Reading a nanobody interface with a RidA family protein

The target is a RidA family protein from Actinomycetes: MLVIDNPSTVAAPAGAYSHVARVDVGTGTLLFLSGQIALDDDGALVGPGDMAAQATRVFELIGAILAAHGATLADVVNIRTFLTDMAQLPQYGQVRRRVFTGPPPTSTTVEVSRLFRDGALLEVEVVAAVAAS

The starting binder is a nanobody: QVQLVESGGGMVQPGGSLRLSCAASGFSIRFFAMSWVRRAPGKGPEWVSTIIPGYGKTYYADSVKGRFTISRDNAKNTLYLQMNSLKPEDTALYYCARARGSFRTVSGMDHWGQGTQVTVSS

A model of the two together, with the target as the first chain:
Amino acid sequence: MLVIDNPSTVAAPAGAYSHVARVDVGTGTLLFLSGQIALDDDGALVGPGDMAAQATRVFELIGAILAAHGATLADVVNIRTFLTDMAQLPQYGQVRRRVFTGPPPTSTTVEVSRLFRDGALLEVEVVAAVAAS
Amino acid sequence: QVQLVESGGGMVQPGGSLRLSCAASGFSIRFFAMSWVRRAPGKGPEWVSTIIPGYGKTYYADSVKGRFTISRDNAKNTLYLQMNSLKPEDTALYYCARARGSFRTVSGMDHWGQGTQVTVSS
């Protein structure tokens, strides 16, 4: 079973894409989330110039999307992080350590020349896995 | 390890107010949907309210809308329930819970506190 949607727990996507795809696999479920950047509900950037503030907002958005599909950040199995400035990795890492307090997900972190919104310091994309219940 | 500890329950007259607190440890409530659930004497558990991550959209059972307010203090890792205009029907053991799925139902909760008793009687 496949569901692709935009949960009402967050603002609609900024363009022609969906926030999450749910894929039922045997007795479990995979959730693929679009990358999130630090936007408020009106589409304005949160925390200009502030990596910790932006990372915090990004993980709040991811948590809100997962909650609409019966999952939490504890269910994340894969994370991809795109930074505009790798020198800011320690500030990102400080926030991320508060999010993943158990065994951490598999991870890729890279620097990119820019993200689709000026002033966005990071974008984070996750995959979560939920066992059947 | 995830722990949720409720406090602030007690006895109050109809029309009175109470504020419940739930101290969380082992995870950051900022990133999770958090709920209050209650169990009245002789009844099954009833979902009361949920707050989700971000700017904190809130949801309430019809029986408490306009009287109860859920909130959180992310810095203190603490969830609150402000209960106003209390009625005898609000008498219950109130639990703090971390929501996982269908957060408008009890089946959507994956971790629970021990509960704090609220008694509304004349």

The site lies mostly on target helices, around Thr56 to Ala67, Leu73 to Asp75 and Val95 to Val99, with loops contributing Thr9, Gly70, Thr72 and Thr101. Numbering is sequential along each chain, not by an antibody scheme. All structures and outcomes here come from computer predictions, not measurements. Each design is compared with the parent sequence, meaning the best so far, and replacements are always in the binder.

Q: Does Arg30Thr/Tyr55Gly/Lys57Asn/Arg104Leu retain, exceed or fall short of the starting binding? Arg30 pairs with target Glu60 but lies near target Arg98. Tyr55 rests on target Asp40 and Arg57, Lys57 hydrogen-bonds to target Ser8, and Arg104 has no steady partner.

A: It is predicted to exceed it, and becomes the parent sequence. Thr30 still touches Glu60, positions 55 and 57 only graze the target, and binder Phe31 gains contact with Arg98. Removing a positive charge near Arg98 may help, though the replacements act together.

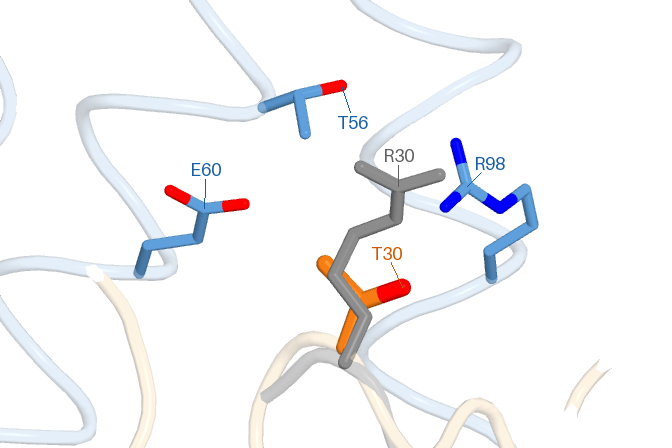
Arg30Thr near target Thr56, Glu60 and Arg98, with the old side chain gray, the new one orange and target residues blue. These views use one predicted model apiece and draw its polar contacts as dashes; the text follows the consensus of the predictions, so the two can differ.

Q: How does Ser28Ile/Phe31Trp/Ile52His/Tyr59Gln fare? Phe31 nestles among target Thr56, Phe59, Glu60, Leu73, Arg98 and Val99. Ile52 rests on target Thr9, while Ser28 and Tyr59 make only glancing contact.

A: Far worse in the prediction, with no reliable bound arrangement. Tryptophan may be too large for the Phe31 pocket, but its effect is not isolated.

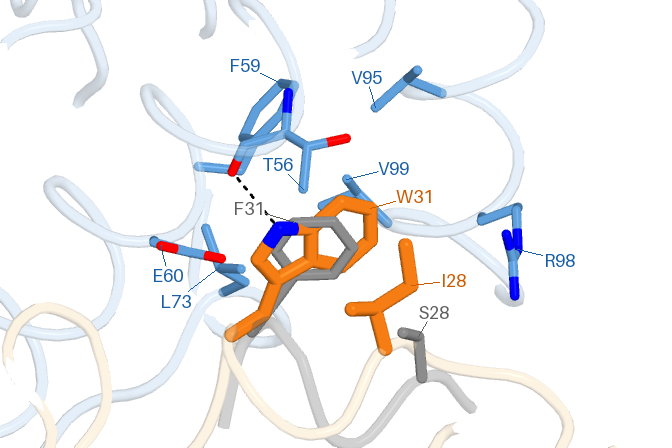
Phe31Trp and Ser28Ile with target Phe59, Leu73, Arg98 and Val99.

Q: Does Ala33Val/Tyr59Leu/Ala99Phe/Arg100Tyr improve, impair or maintain binding? The first three positions skim the target. Arg100 forms a salt bridge with target Asp75 and contacts target Ala71 and Thr72.

A: It is expected to impair binding severely, and the binder cannot be placed with confidence. Losing the salt bridge and adding bulk are both plausible causes.

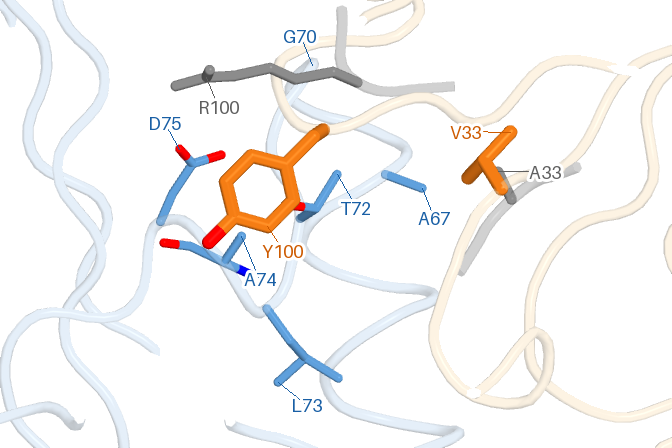
Arg100Tyr and Ala33Val, overlaid on the parent's pose, near target Ala67, Thr72 and Asp75.

Q: Will Ile52Ser/Gly101Thr let the binder engage more strongly? Ile52 leans on target Thr9, and Gly101 brushes target Gly70.

A: No, predicted binding is much weaker, with no dependable pose. Serine may give up useful packing, or threonine may crowd a loop that needs glycine.

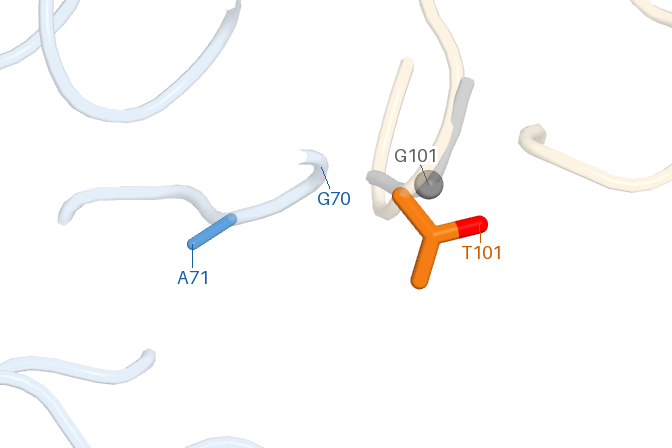
Gly101Thr, overlaid on the parent's pose, beside target Gly70 and Ala71.

Q: Is the binder improved by Pro53Ser/Phe103Pro? Pro53 lies against target Glu60, Gly63 and Ala64, and Phe103 against target Ala67.

A: It appears not; modelled binding worsens sharply and no clear pose emerges. Both original rings cover small residues on one target helix, a fit the replacements probably disturb.

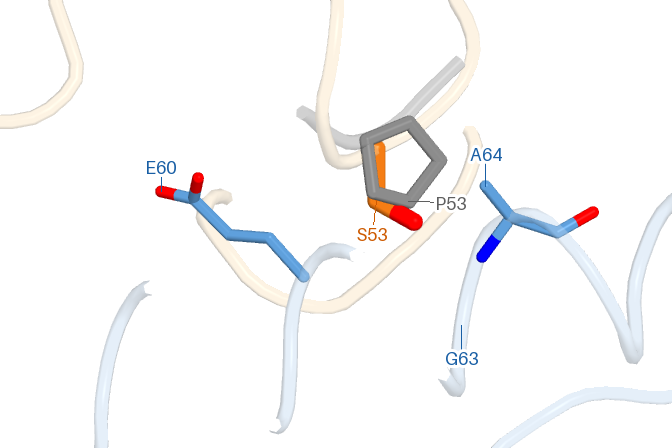
Pro53Ser against target Glu60, Gly63 and Ala64.

Q: Is Gly26Glu a gain, a loss or neutral? This CDR1 glycine just reaches target Thr101.

A: Neutral, as computed, so the parent sequence stays. Glutamate also only grazes Thr101, suggesting that its charge finds no partner here.

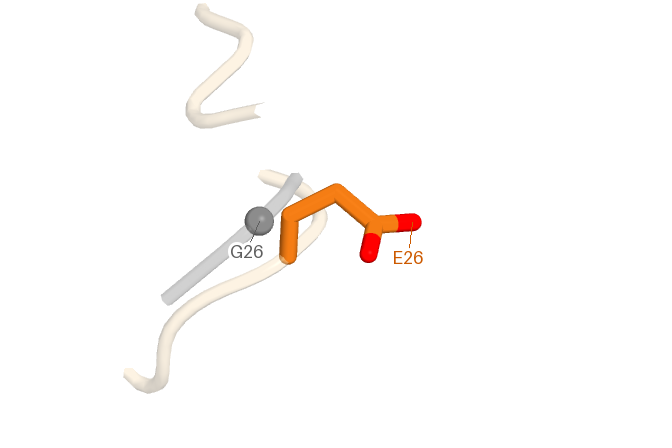
Gly26Glu, with no target residue close enough to draw.

Q: Does Gly55Tyr retain, exceed or fall short of the parent's binding? Gly55, in CDR2, lightly touches target Asp41 and Arg57.

A: It is predicted to fall far short, without a trustworthy pose. This lone reversal shows that glycine is favored in the current parent, although the starting design accommodates tyrosine. The loop may now need glycine's small size or flexibility.

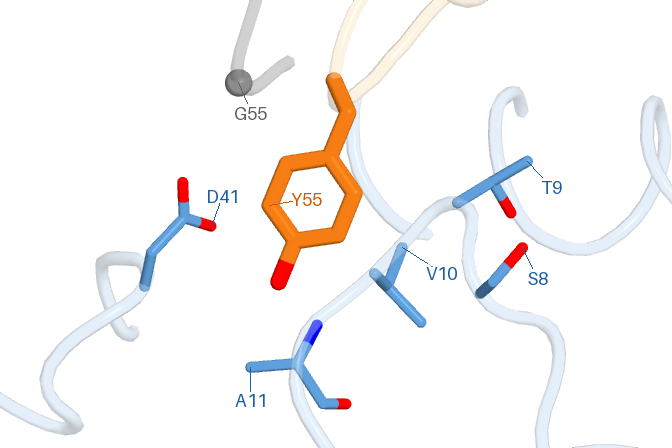
Gly55Tyr near target Ser8, Thr9 and Asp41.

Q: How does Pro53Tyr fare, replacing the CDR2 ring that covers target Glu60, Gly63 and Ala64?

A: Much worse by prediction, leaving the binder's placement uncertain. Glycine and alanine allow a close approach to the helix, which probably suits compact, rigid proline better than tyrosine.

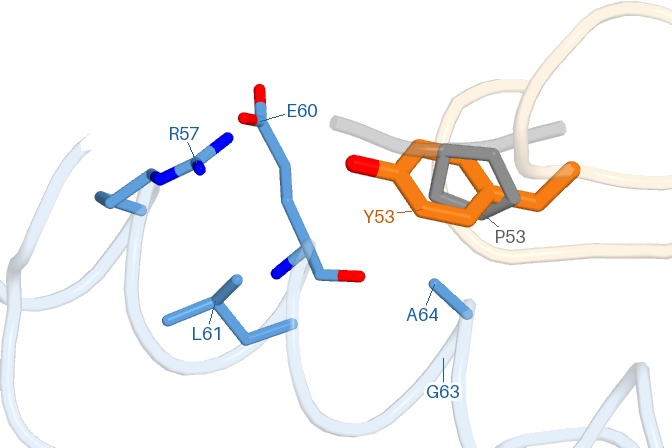
Pro53Tyr beside target Glu60, Gly63 and Ala64.

Q: Does Phe27Tyr/Pro53Met/Gly54His/Arg100Asn improve, impair or maintain binding? Phe27 grazes target Thr101, and Gly54 target Arg57 and Glu60. Pro53 sits on the helix, and Arg100 pairs with target Asp75.

A: It greatly impairs predicted binding, and no convincing complex forms. Changing both the proline and the salt bridge could explain this, though no single replacement can be blamed.

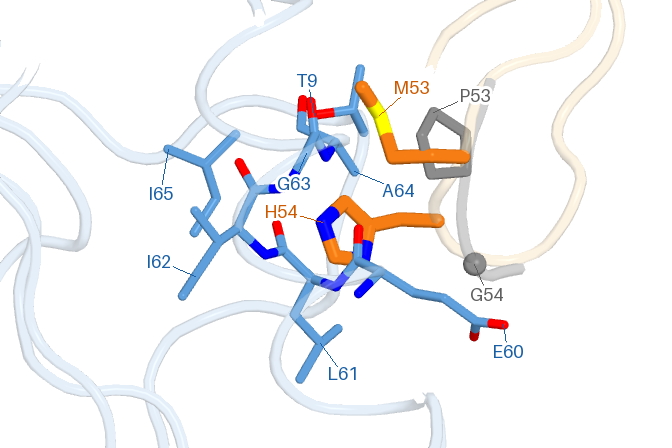
Pro53Met and Gly54His, overlaid on the parent's pose, near target Glu60, Gly63 and Ala64.

Q: Will Gly26Ile, at the glancing contact with target Thr101, make the binder engage more strongly?

A: No, less strongly in the model. Isoleucine does settle against Thr101, but binder Phe31 loses contact with target Arg98. A gain at the rim seems to cost packing at the centre.

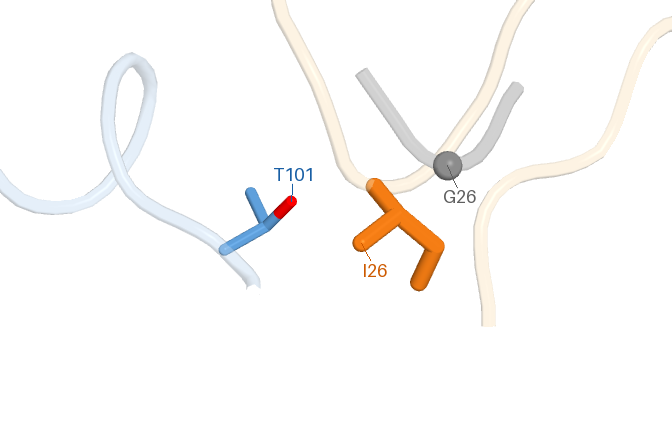
Gly26Ile beside target Thr101.

Q: Is the binder improved by Pro53Ser/Leu104Arg? Pro53 covers the target helix around Gly63, while Leu104 has no lasting contact.

A: It appears not; computed binding drops steeply, with no settled pose. Every design that replaces Pro53 has fared badly, making serine the likelier cause.

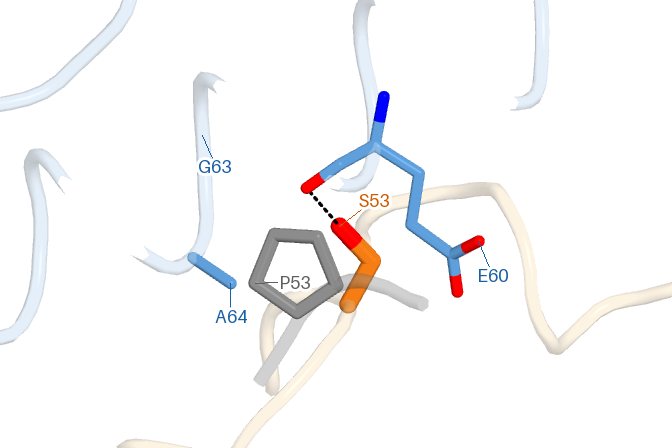
Pro53Ser with target Glu60, Gly63 and Ala64.

Q: Is Ser28Gly/Ser102Asp a gain, a loss or neutral? Ser28 skims target Arg98, and Ser102 skims target Gly70.

A: A predicted gain, and both replacements carry forward. Gly28 makes a backbone-to-backbone hydrogen bond with Arg98, while Asp102 has no steady contact. Elsewhere, binder Thr30 hydrogen-bonds to target Glu60, framework Asn77 to target Arg98, and binder Phe32 meets target Leu73. Glycine may let CDR1 sit closer, although neither replacement is tested alone.

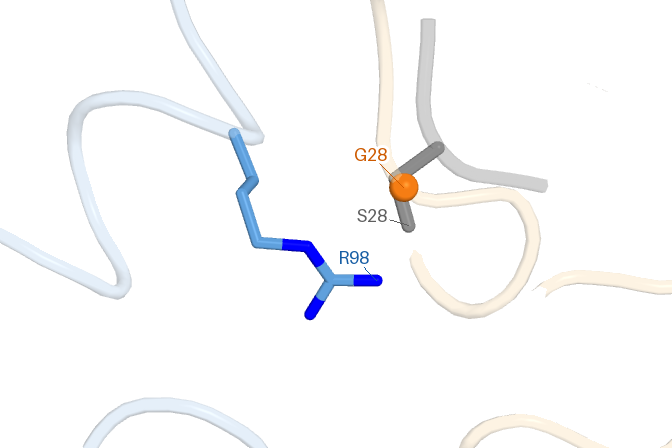
Ser28Gly beside target Arg98.

Q: Does Thr30Asn/Asn57Thr/Arg100Lys/Gly101Gln retain, exceed or fall short of the new parent's binding? Thr30 hydrogen-bonds to target Glu60, and Arg100 engages target Thr72 and Asp75. Asn57 and Gly101 brush target Thr9 and Gly70, respectively.

A: It falls far short in the prediction. Asn30 keeps the hydrogen bond, and Thr57 and Gln101 touch only lightly, but Lys100 loses the salt bridge. Positive charge alone may not substitute for arginine's reach and forked tip, though glutamine could also be shifting the loop.

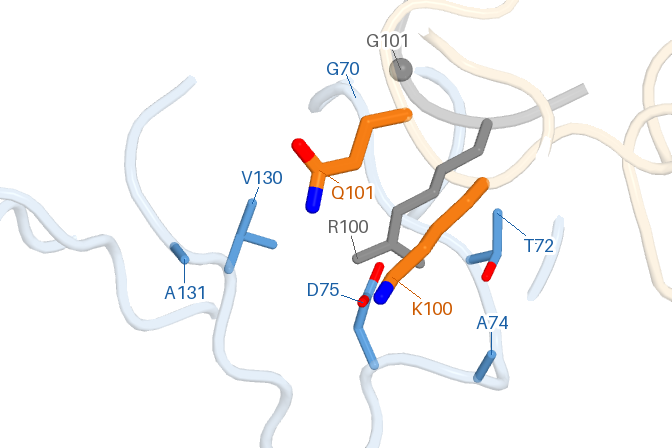
Arg100Lys and Gly101Gln near target Gly70, Thr72, Asp75 and Val130.

Q: How does Gly26Tyr/Phe31Leu/Asn57His/Arg100Lys fare? Gly26 and Asn57 make marginal contacts, Phe31 fills the pocket by target Phe59, and Arg100 pairs with target Asp75.

A: Far worse as modelled, with no credible pose. Leucine may underfill the pocket, and lysine is again a suspect.

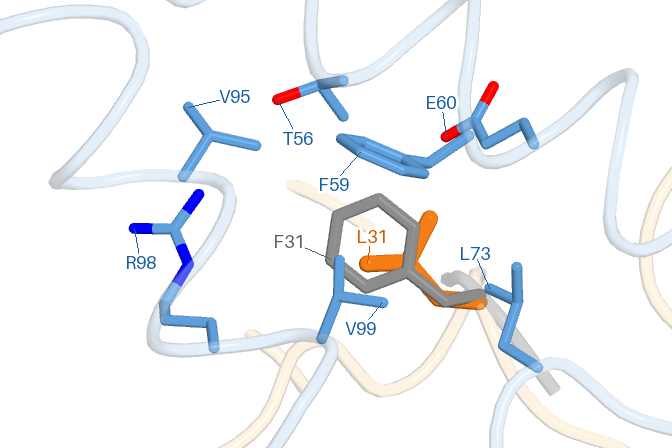
Phe31Leu among target Phe59, Leu73, Val95 and Val99.

Q: Does Asp110Glu improve, impair or maintain binding? This CDR3 aspartate has no consistent contact with the target.

A: It is expected to improve binding, and joins the parent sequence. Glutamate makes no steady contact either, so the contacts do not explain the gain.

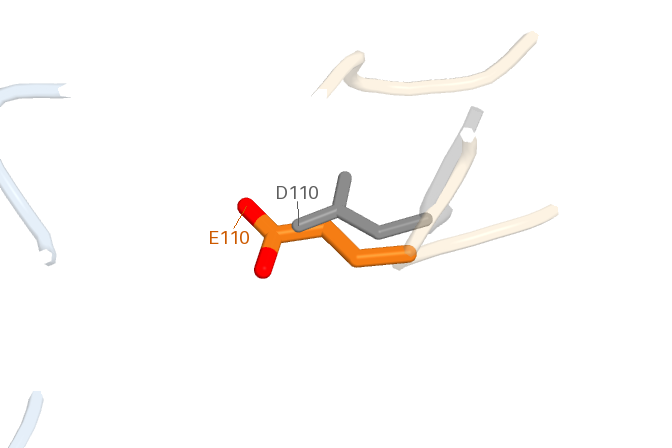
Asp110Glu, with no target residue near enough to show.

Q: Will Phe27Asp let the binder engage more strongly? Phe27 lightly touches target Arg98 and Thr101.

A: No, far less strongly by prediction. Asp27 hydrogen-bonds to Thr101 and CDR2 gains contacts, but binder Gly28 and Thr30 lose their hydrogen bonds, and Phe31 loses target Val95. The phenylalanine at position 27 probably supports the shape of CDR1.

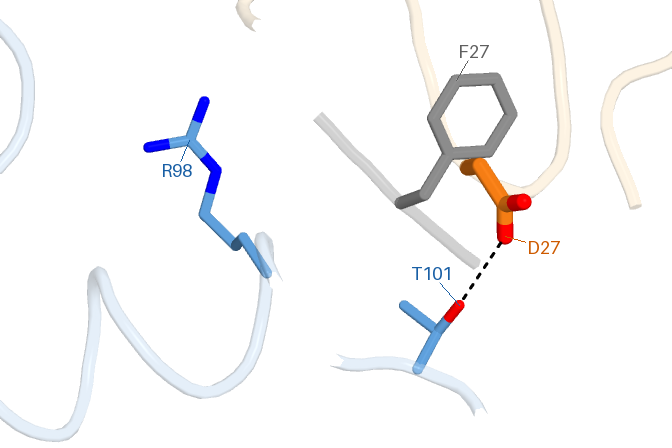
Phe27Asp near target Arg98 and Thr101.

The best design carries Ser28Gly/Arg30Thr/Tyr55Gly/Lys57Asn/Ser102Asp/Arg104Leu/Asp110Glu. Its predicted binding is far better than that of the starting design, with moderate confidence in the modelled interface.

Its sequence is: QVQLVESGGGMVQPGGSLRLSCAASGFGITFFAMSWVRRAPGKGPEWVSTIIPGGGNTYYADSVKGRFTISRDNAKNTLYLQMNSLKPEDTALYYCARARGDFLTVSGMEHWGQGTQVTVSS

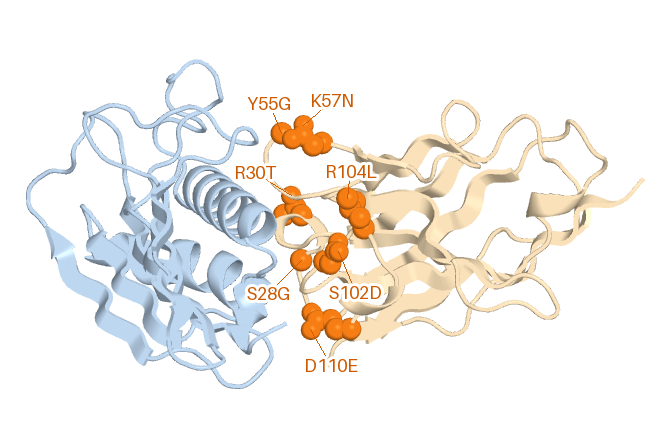
The final complex, with the target pale blue, the binder pale orange and side chains that differ from the start as orange spheres.

For this target, the predictions favor a CDR1 that places Phe31 in the largely hydrophobic pocket around target Phe59, Val95 and Val99, and Phe32 on target Thr72 and Leu73. Hydrogen bonds surround this core, from binder Thr30 to target Glu60 and from binder Gly28 and Asn77 to target Arg98. In CDR2 they favor compact Pro53 against the helix, hydrophobic Ile52 on target Thr9, and glycine at 55. In CDR3, Arg100 pairs with target Asp75, Gly101 bonds to the backbone of target Gly70, and Phe103 covers target Ala67.

The predictions argue against tyrosine at binder positions 53 or 55, and against rim contacts that disturb CDR1, as Ile26 and Asp27 appear to do. They also favor keeping Phe31 and Arg100, although that evidence comes only from designs with several replacements.